Mutations in an antibody Fv modelled against a PqqD family protein

The target is a PqqD family protein from unclassified Gemmatimonadota, possibly a single domain of it: MRLPTADPQVICCGVAGGAVLLSTEQEVYYGLNTVGAYVWEHLPPVCQTVEQLSAALSALHPDVPVESIRADIQELLDALGAHGLVHSPVGAPTCDDSVAPHSVS

The starting Fv, with VH and VL each numbered sequentially, is: VH: EVQLLESGGGLVQPGGSLRLSCAASGFHRLFSSLNWVRQAPGKGLEWVSSIDIEDGDTYYADSLKGRFTISRDNSKNTLYLQMNSLRAEDTAVYYCARLNVNSLDIWGQGTLVTVSS VL: QSVLTQPPSASGTPGQRVTISCTGTSSDIEGGLIISWYQQLPGTAPKLLIYGNKKRPSGVPNRFSGSKSGTSASLAISGLRSEDFADYYCGTLDVFNHIFVFGGGTRLEIK

Computed backbone of the complex, before any changes:
Amino acid sequence: MRLPTADPQVICCGVAGGAVLLSTEQEVYYGLNTVGAYVWEHLPPVCQTVEQLSAALSALHPDVPVESIRADIQELLDALGAHGLVHSPVGAPTCDDSVAPHSVS
Amino acid sequence: EVQLLESGGGLVQPGGSLRLSCAASGFHRLFSSLNWVRQAPGKGLEWVSSIDIEDGDTYYADSLKGRFTISRDNSKNTLYLQMNSLRAEDTAVYYCARLNVNSLDIWGQGTLVTVSS
Amino acid sequence: QSVLTQPPSASGTPGQRVTISCTGTSSDIEGGLIISWYQQLPGTAPKLLIYGNKKRPSGVPNRFSGSKSGTSASLAISGLRSEDFADYYCGTLDVFNHIFVFGGGTRLEIK
Repeated sequence: MRLPTADPQVICCGVAGGAVLLSTEQEVYYGLNTVGAYVWEHLPPVCQTVEQLSAALSALHPDVPVESIRADIQELLDALGAHGLVHSPVGAPTCDDSVAPHSVS
Repeated sequence: EVQLLESGGGLVQPGGSLRLSCAASGFHRLFSSLNWVRQAPGKGLEWVSSIDIEDGDTYYADSLKGRFTISRDNSKNTLYLQMNSLRAEDTAVYYCARLNVNSLDIWGQGTLVTVSS
Repeated sequence: QSVLTQPPSASGTPGQRVTISCTGTSSDIEGGLIISWYQQLPGTAPKLLIYGNKKRPSGVPNRFSGSKSGTSASLAISGLRSEDFADYYCGTLDVFNHIFVFGGGTRLEIK
């Protein structure tokens, strides 16, 4: 499954305990923990798929089942997408609303 | 589905101690923190403490002056709040809540702590 | 430390629109802190109502909306219904100090 891409208007700054994402377009700050910062830093072109990112995190967190890591990554990516911080890969339909895919895009 | 269930509340005398628990089920742990939020009777919400699930970093409201300790046991998916030197003003319903990207998106139903002679 | 100020009460009649304000300092809301809103129905736990200043979680009706301007954020409720009787809290994460702050809460009465 392909990873979304980071919004080019978002600046990531390392801080104690993780990172802060500055959305320069929205002029707001988002917080990520250390593992969340790792995910952000490994978005394309570093990793291309959720599977590659899951494998990288699994190596760093051997006490966490890989299925849980994959699920956690997807939940984070969904949350980042909901905030407009990442963008779906090419051609993905917008089926997450209660309306038809082409009516609101 | 993620669920949070608090327990361990009850009646305790001033100066006493109590440990609250929050059992998490269906909880994804790498990117979230768990938080304690309290609400005194008839009053508003007050954030108490948080712990990052994976990193173990802890944070506290200044008003607690080191009387409370947040911790977790990952093998049991359980969050704890150790409350010492309890005062009447600590009487509240204590909620467990998950922080996910700047907001508290999942809440437990709360456990009542009453500090009274 | 951040302080979020809300009016202690608001009221409206069924079908009307009401707004609830949440005012911070210039370093809080204008400084890029994100406001979320929480609804607490009588006798229940709070639930997330608005996140990211203006976004709605799944299941929250579109008659609830959030906005932010200057040092203030607002929750607007259109088409008021009797079930909207609740306490409403704004909140923000101070991403730099890792603390969460709530406003004092607003009790919405439906007349």

All structures and outcomes here are computational predictions, and no affinity has been measured.

1. Relative to the starting design, the VH D55->S mutant is predicted to bind about the same. In CDR-H2, the aspartate hydrogen-bonds to target T34, including its backbone, whereas the shorter serine makes no lasting contact. These bonds appear dispensable, perhaps because water can replace them. The starting design is kept.

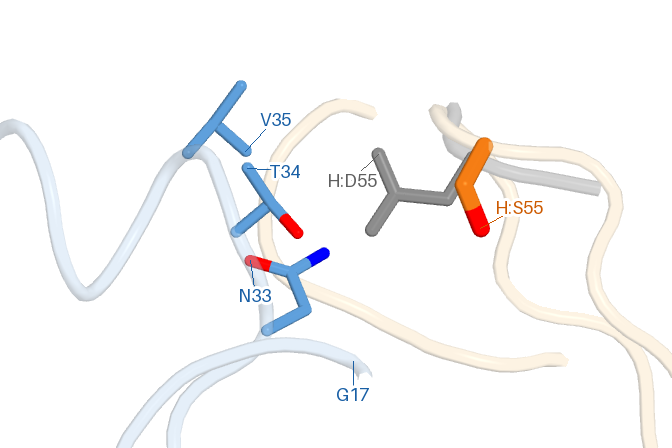
VH D55->S near target N33, T34 and V35, with the old side chain gray, the new one orange and target residues blue. Here and below, any dashes link polar atoms that lie close in one sampled model; the text goes by what most predictions agree on, which may be fewer bonds.

2. Once VL K55->R is in the sequence, affinity is expected to be essentially unchanged. The CDR-L2 lysine rests against the helical target residues A82 and H83. Arginine keeps this contact and adds hydrogen bonds to their backbone, with no evident benefit, and is not adopted.

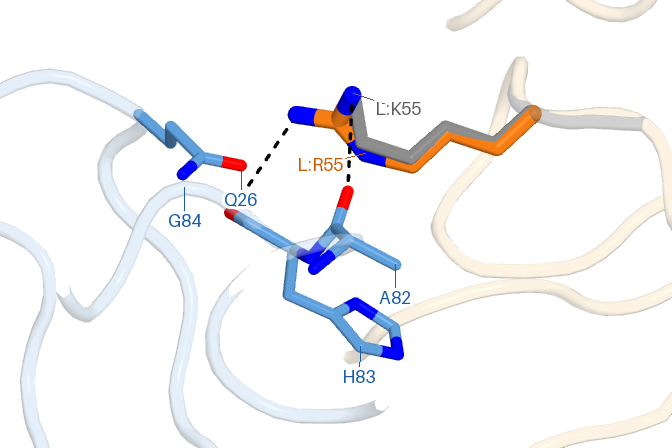
VL K55->R beside target A82 and H83.

3. The binder is altered by VH N102->D, and its predicted grip on the target tightens. The CDR-H3 asparagine lies against target Y30 and hydrogen-bonds to the backbone of Y29 and G31. Aspartate leaves this strand and bonds to target H83, possibly because histidine is a good partner for a carboxylate. Elsewhere, VH R29 and VH D55 settle against target V64 and T34 respectively, while VL V95 leaves target V20. This mutant becomes the best design so far.

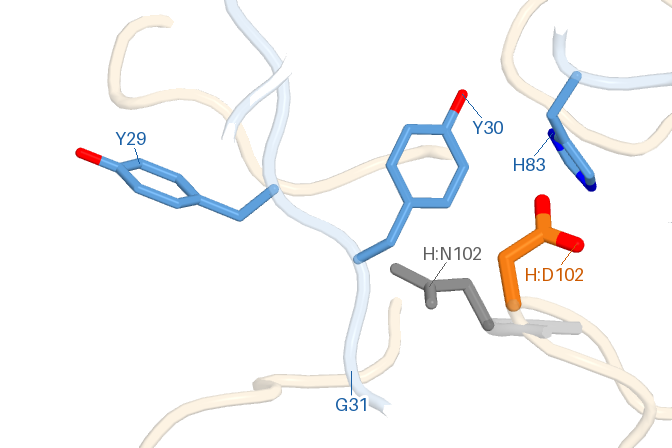
VH N102->D with target Y29, Y30, G31 and H83.

4. Compared with the best design so far, VL G52->Y is predicted to bind far worse. The CDR-L2 glycine only grazes target H83, while tyrosine presses against both A79 and H83. At the same time, VH H28 loses its contact with target A71 and its hydrogen bond to D72. The ring may be too large for the space, shifting the Fv along the helix. Glycine stays.

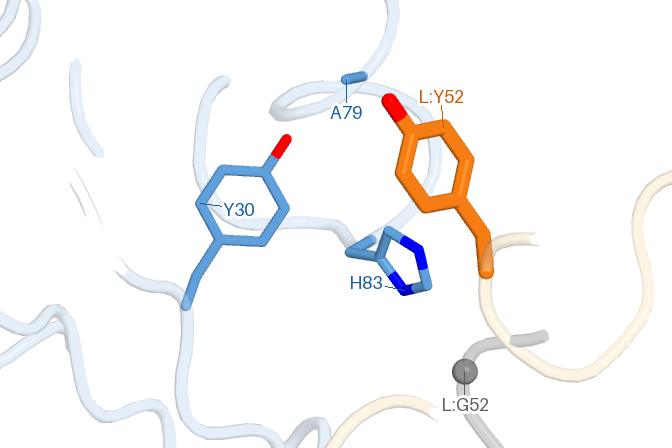
VL G52->Y near target Y30, A79 and H83.

5. With VH R29->K in place, predicted affinity is lower. Both residues hydrogen-bond to target D72 through their own CDR-H1 backbone, but only arginine reaches V64 in a target loop. VH D55 also stops resting against target T34. Since the charge is conserved, arginine's length or flat guanidinium group may be what matters, and it is retained.

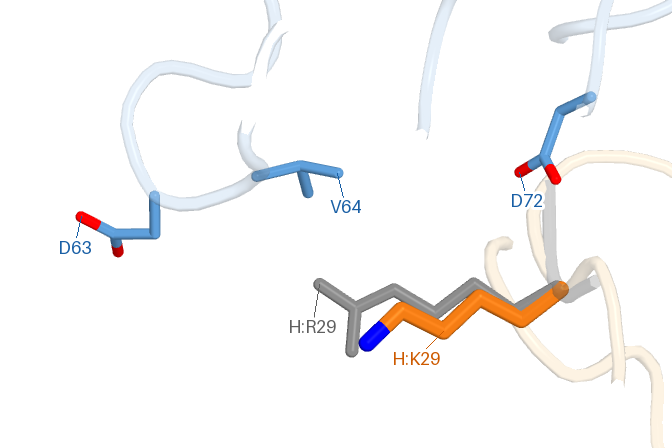
VH R29->K with target D63, V64 and D72.

6. The mutation VH F31->L loosens the binder's modelled hold. The CDR-H1 phenylalanine sits in a largely hydrophobic pocket between helices, formed by target V35, G36, V39, D72, I73 and L76. Leucine touches only V35, D72 and L76, and the bond from VH H28 to target D72 also disappears. Leucine seems to fill the pocket less completely and is set aside.

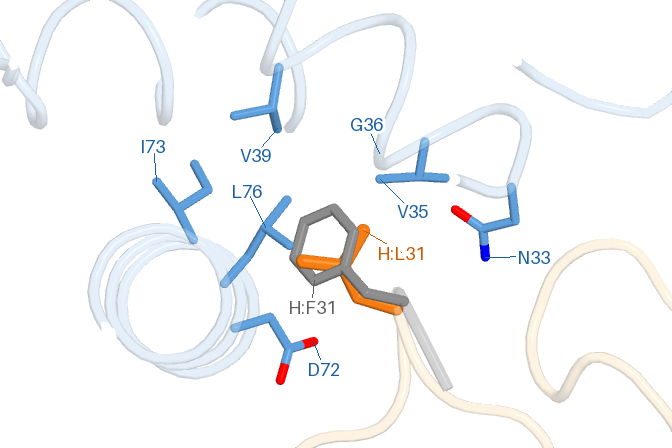
VH F31->L among target V35, G36, V39, D72, I73 and L76.

7. Against the best design so far, VL I34->M is predicted to bind much more weakly. The CDR-L1 isoleucine lies on the target strand at V28 and Y30. Methionine keeps these partners and extends to H83, but VH V101 loses target Y30, and other contacts rearrange. A long, flexible side chain may disturb a fit that suits the compact, branched one, although the contacts hardly explain so large a loss. Isoleucine remains.

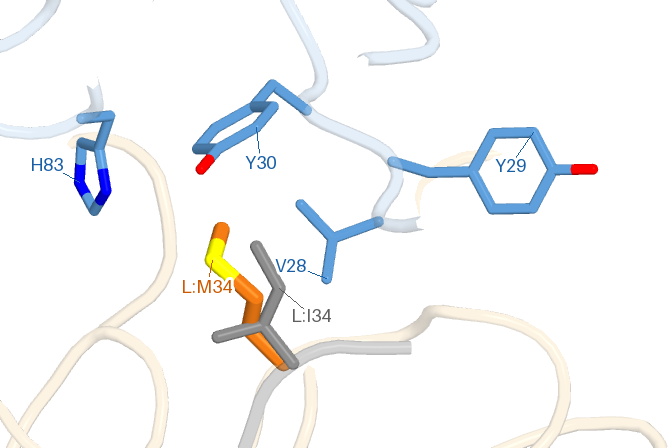
VL I34->M beside target V28, Y30 and H83.

8. Once VL G52->H is introduced, affinity is expected to be far lower. Histidine leans on target H83, which glycine scarcely reaches. VH H28 is drawn away from target A71 and D72, and new salt bridges from VH R29 to target D72 and E75 do not compensate. As with tyrosine, the likely cause is a ring crowding the helix, and glycine is again kept.

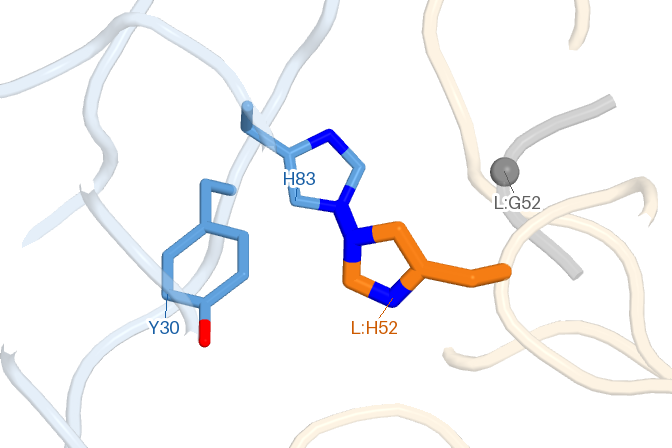
VL G52->H near target Y30 and H83.

9. The binder acquires VL Y51->I, and its computed grip slackens. This framework position contacts target H83 as either tyrosine or isoleucine, so the contacts do not explain the decline. The mutation is discarded.

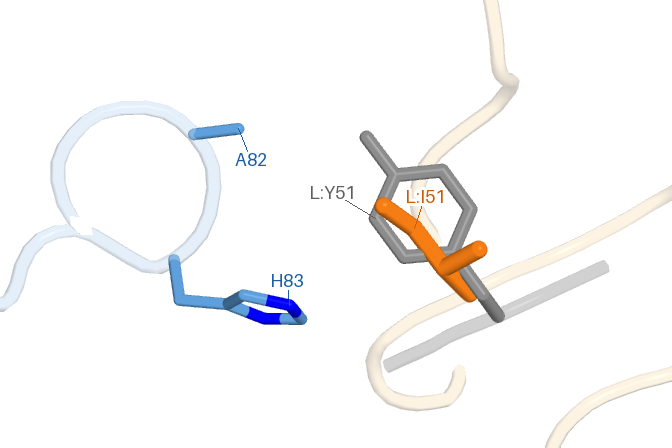
VL Y51->I beside target A82 and H83.

10. Relative to the best design so far, VH N100->F is predicted to bind better. The CDR-H3 asparagine only brushes target A79, whereas phenylalanine spreads across E75, L76 and A79. Covering this partly hydrophobic helix face plausibly outweighs the contacts that VH R29 and VH L30 lose with target V64 and V35. The mutant, which also carries VH N102->D, is the new best design so far.

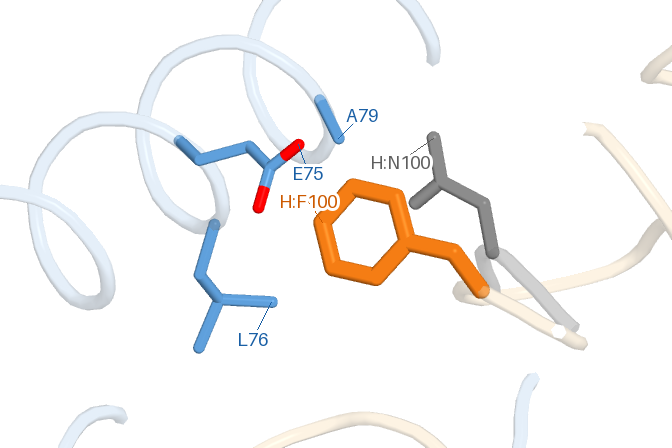
VH N100->F with target E75, L76 and A79.

11. With VL G32->P in the sequence, predicted affinity stays about level. The CDR-L1 glycine forms a main-chain hydrogen bond with the backbone of target Y29. Proline, which has no amide hydrogen, loses this bond but rests against target E27 and Y29. The changes may offset each other, and proline is not carried forward.

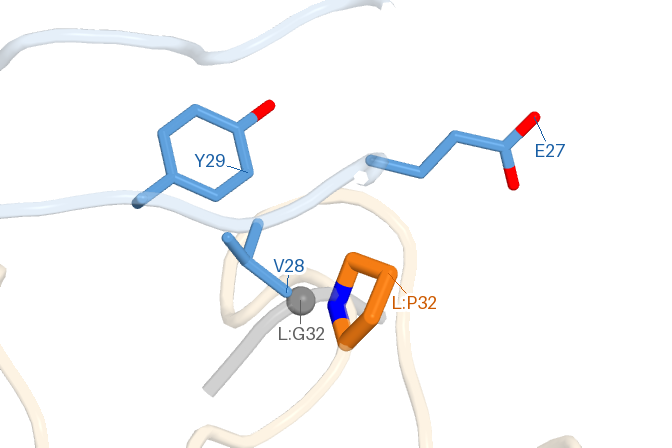
VL G32->P beside target E27, V28 and Y29.

12. The binder is altered by VL G32->H, leaving its modelled grip much as it was. Histidine preserves glycine's backbone bond to target Y29, lies against E27 and Y29, and bonds to the backbone of E27. This part of the strand evidently accommodates larger residues without rewarding them, so glycine remains.

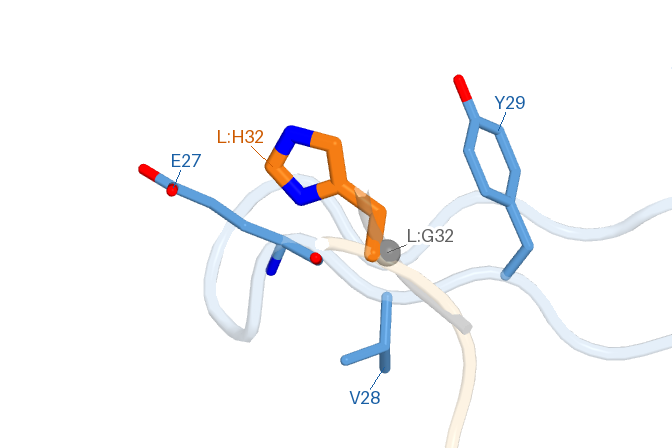
VL G32->H beside target E27, V28 and Y29.

13. Compared with the best design so far, VH F31->Y is expected to bind worse. Unlike phenylalanine, tyrosine misses target V35, G36, V39 and I73, lying instead along D72, E75 and L76 and hydrogen-bonding to E75. VH F100 also loses target L76. The hydroxyl probably keeps the ring out of the nonpolar pocket, which, as with leucine, is left underfilled. Phenylalanine is retained.

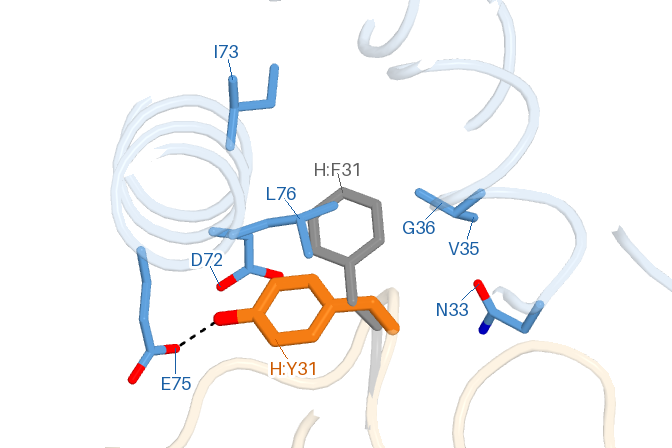
VH F31->Y among target V35, G36, D72, I73, E75 and L76.

14. After VH F27->N, computed affinity is roughly unchanged. The CDR-H1 phenylalanine has no persistent contact with the target, while asparagine touches and hydrogen-bonds to target S68. Neighbouring VH H28, however, loses its contacts with target A71 and E75 and its bond to D72, which may cancel any gain. The mutation is not kept.

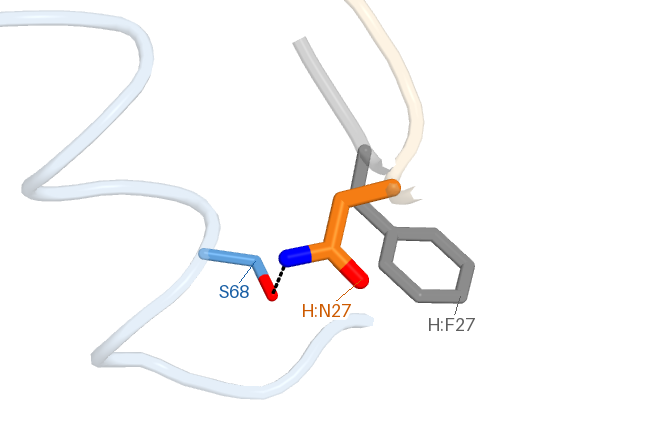
VH F27->N near target S68.

15. The mutation VH F100->L leaves the predicted hold about as firm as before. Leucine keeps target E75 but gives up L76 and A79. Meanwhile, VH D102 regains a bond to target H83 that is not steady in the best design so far, and VL Y51 meets target A82. These shifts may compensate, and an aromatic ring appears not to be essential here. Phenylalanine stays.

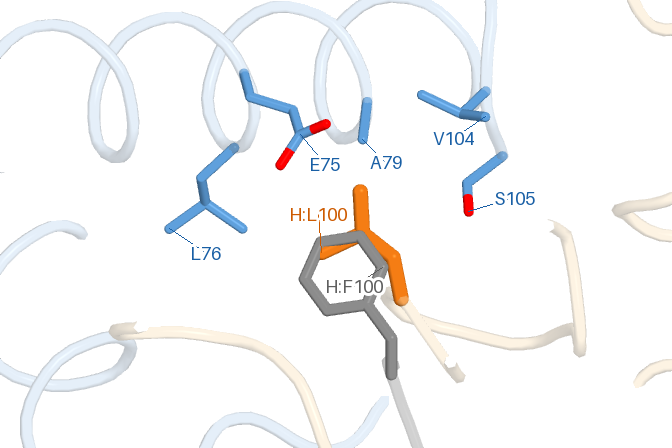
VH F100->L with target E75, L76 and A79.

16. Relative to the best design so far, VL K55->S is expected to bind about equally well. Lysine now touches target A82 and bonds to its backbone, whereas serine makes no stable contact. Together with the arginine mutant, this suggests that the position contributes little. Lysine is left in place.

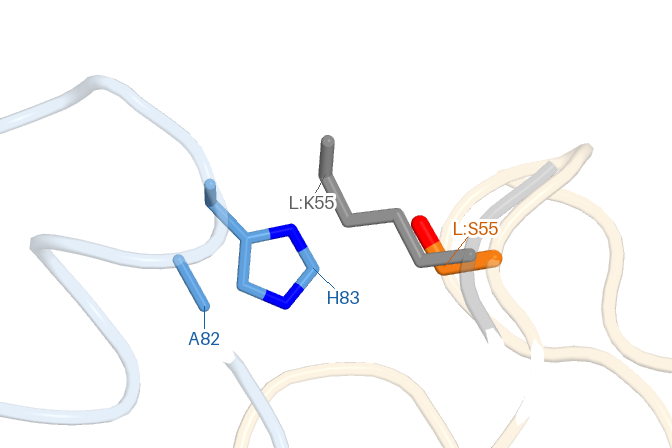
VL K55->S beside target A82 and H83.

17. Once VH H28->S is present, affinity is expected to be similar. The CDR-H1 histidine lies against target A71 and E75 and hydrogen-bonds to D72; serine touches D72 and bonds to E75. Either polar residue seems able to engage this acidic stretch of helix, and histidine is kept.

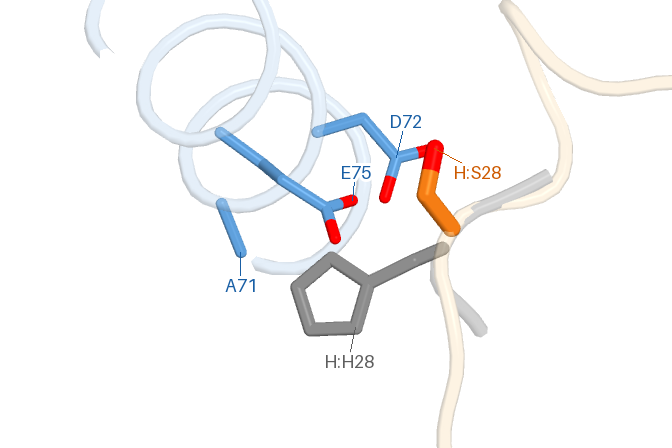
VH H28->S with target A71, D72 and E75.

18. The binder is altered by VL Y51->N, and its modelled grip is about the same. Asparagine retains little of tyrosine's contact with target H83, but VL K55 moves against H83 and VL V95 returns to target V20. The ring therefore seems dispensable, though why asparagine is tolerated and isoleucine is not remains unclear. Tyrosine is retained.

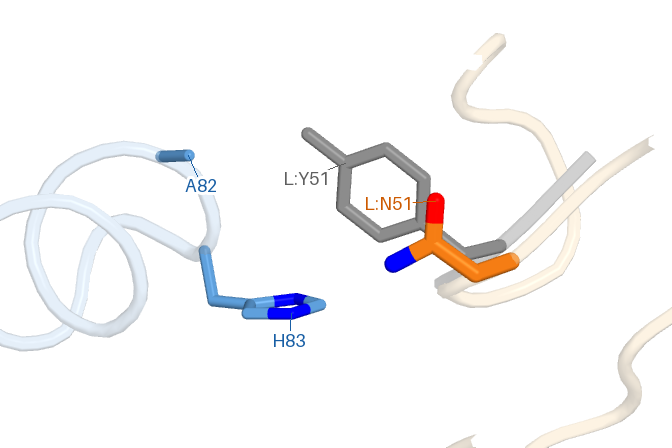
VL Y51->N beside target A82 and H83.

The best design overall carries VH N102->D and VH N100->F. It has a confidently modelled interface and is predicted to bind far better than the starting Fv. Its sequence is: VH: EVQLLESGGGLVQPGGSLRLSCAASGFHRLFSSLNWVRQAPGKGLEWVSSIDIEDGDTYYADSLKGRFTISRDNSKNTLYLQMNSLRAEDTAVYYCARLFVDSLDIWGQGTLVTVSS VL: QSVLTQPPSASGTPGQRVTISCTGTSSDIEGGLIISWYQQLPGTAPKLLIYGNKKRPSGVPNRFSGSKSGTSASLAISGLRSEDFADYYCGTLDVFNHIFVFGGGTRLEIK

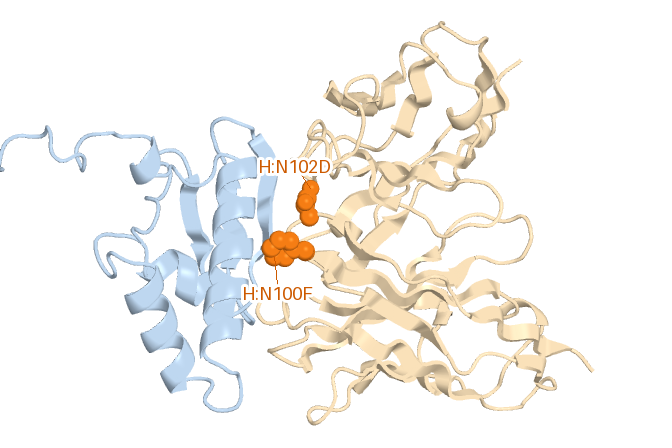
The whole final complex, with the target pale blue, the binder pale orange and side chains that differ from the start as orange spheres.

The predictions favor a binder that fills the target's hydrophobic pocket around V35, V39, I73 and L76 with phenylalanine at VH 31 and covers the adjacent helix face with phenylalanine or leucine at VH 100. They also favor isoleucine at VL 34 against target V28 and Y30, arginine over lysine at VH 29, and aspartate over asparagine at VH 102, although its bond to target H83 is not consistently present. Polar contacts complete the modelled interface, from the CDR-H1 backbone to target N33 and D72, from VH D52 and VH E54 to target N33 and H61, and from VH R98 to target E75, but these are not tested directly.

The substitutions tried at VH 27, 28 and 55 and at VL 32 and 55 make little predicted difference, even when they add hydrogen bonds. The changes to avoid are leucine or tyrosine at VH 31, isoleucine at VL 51 and, above all, methionine at VL 34 or a bulky ring in place of VL G52, beside target H83.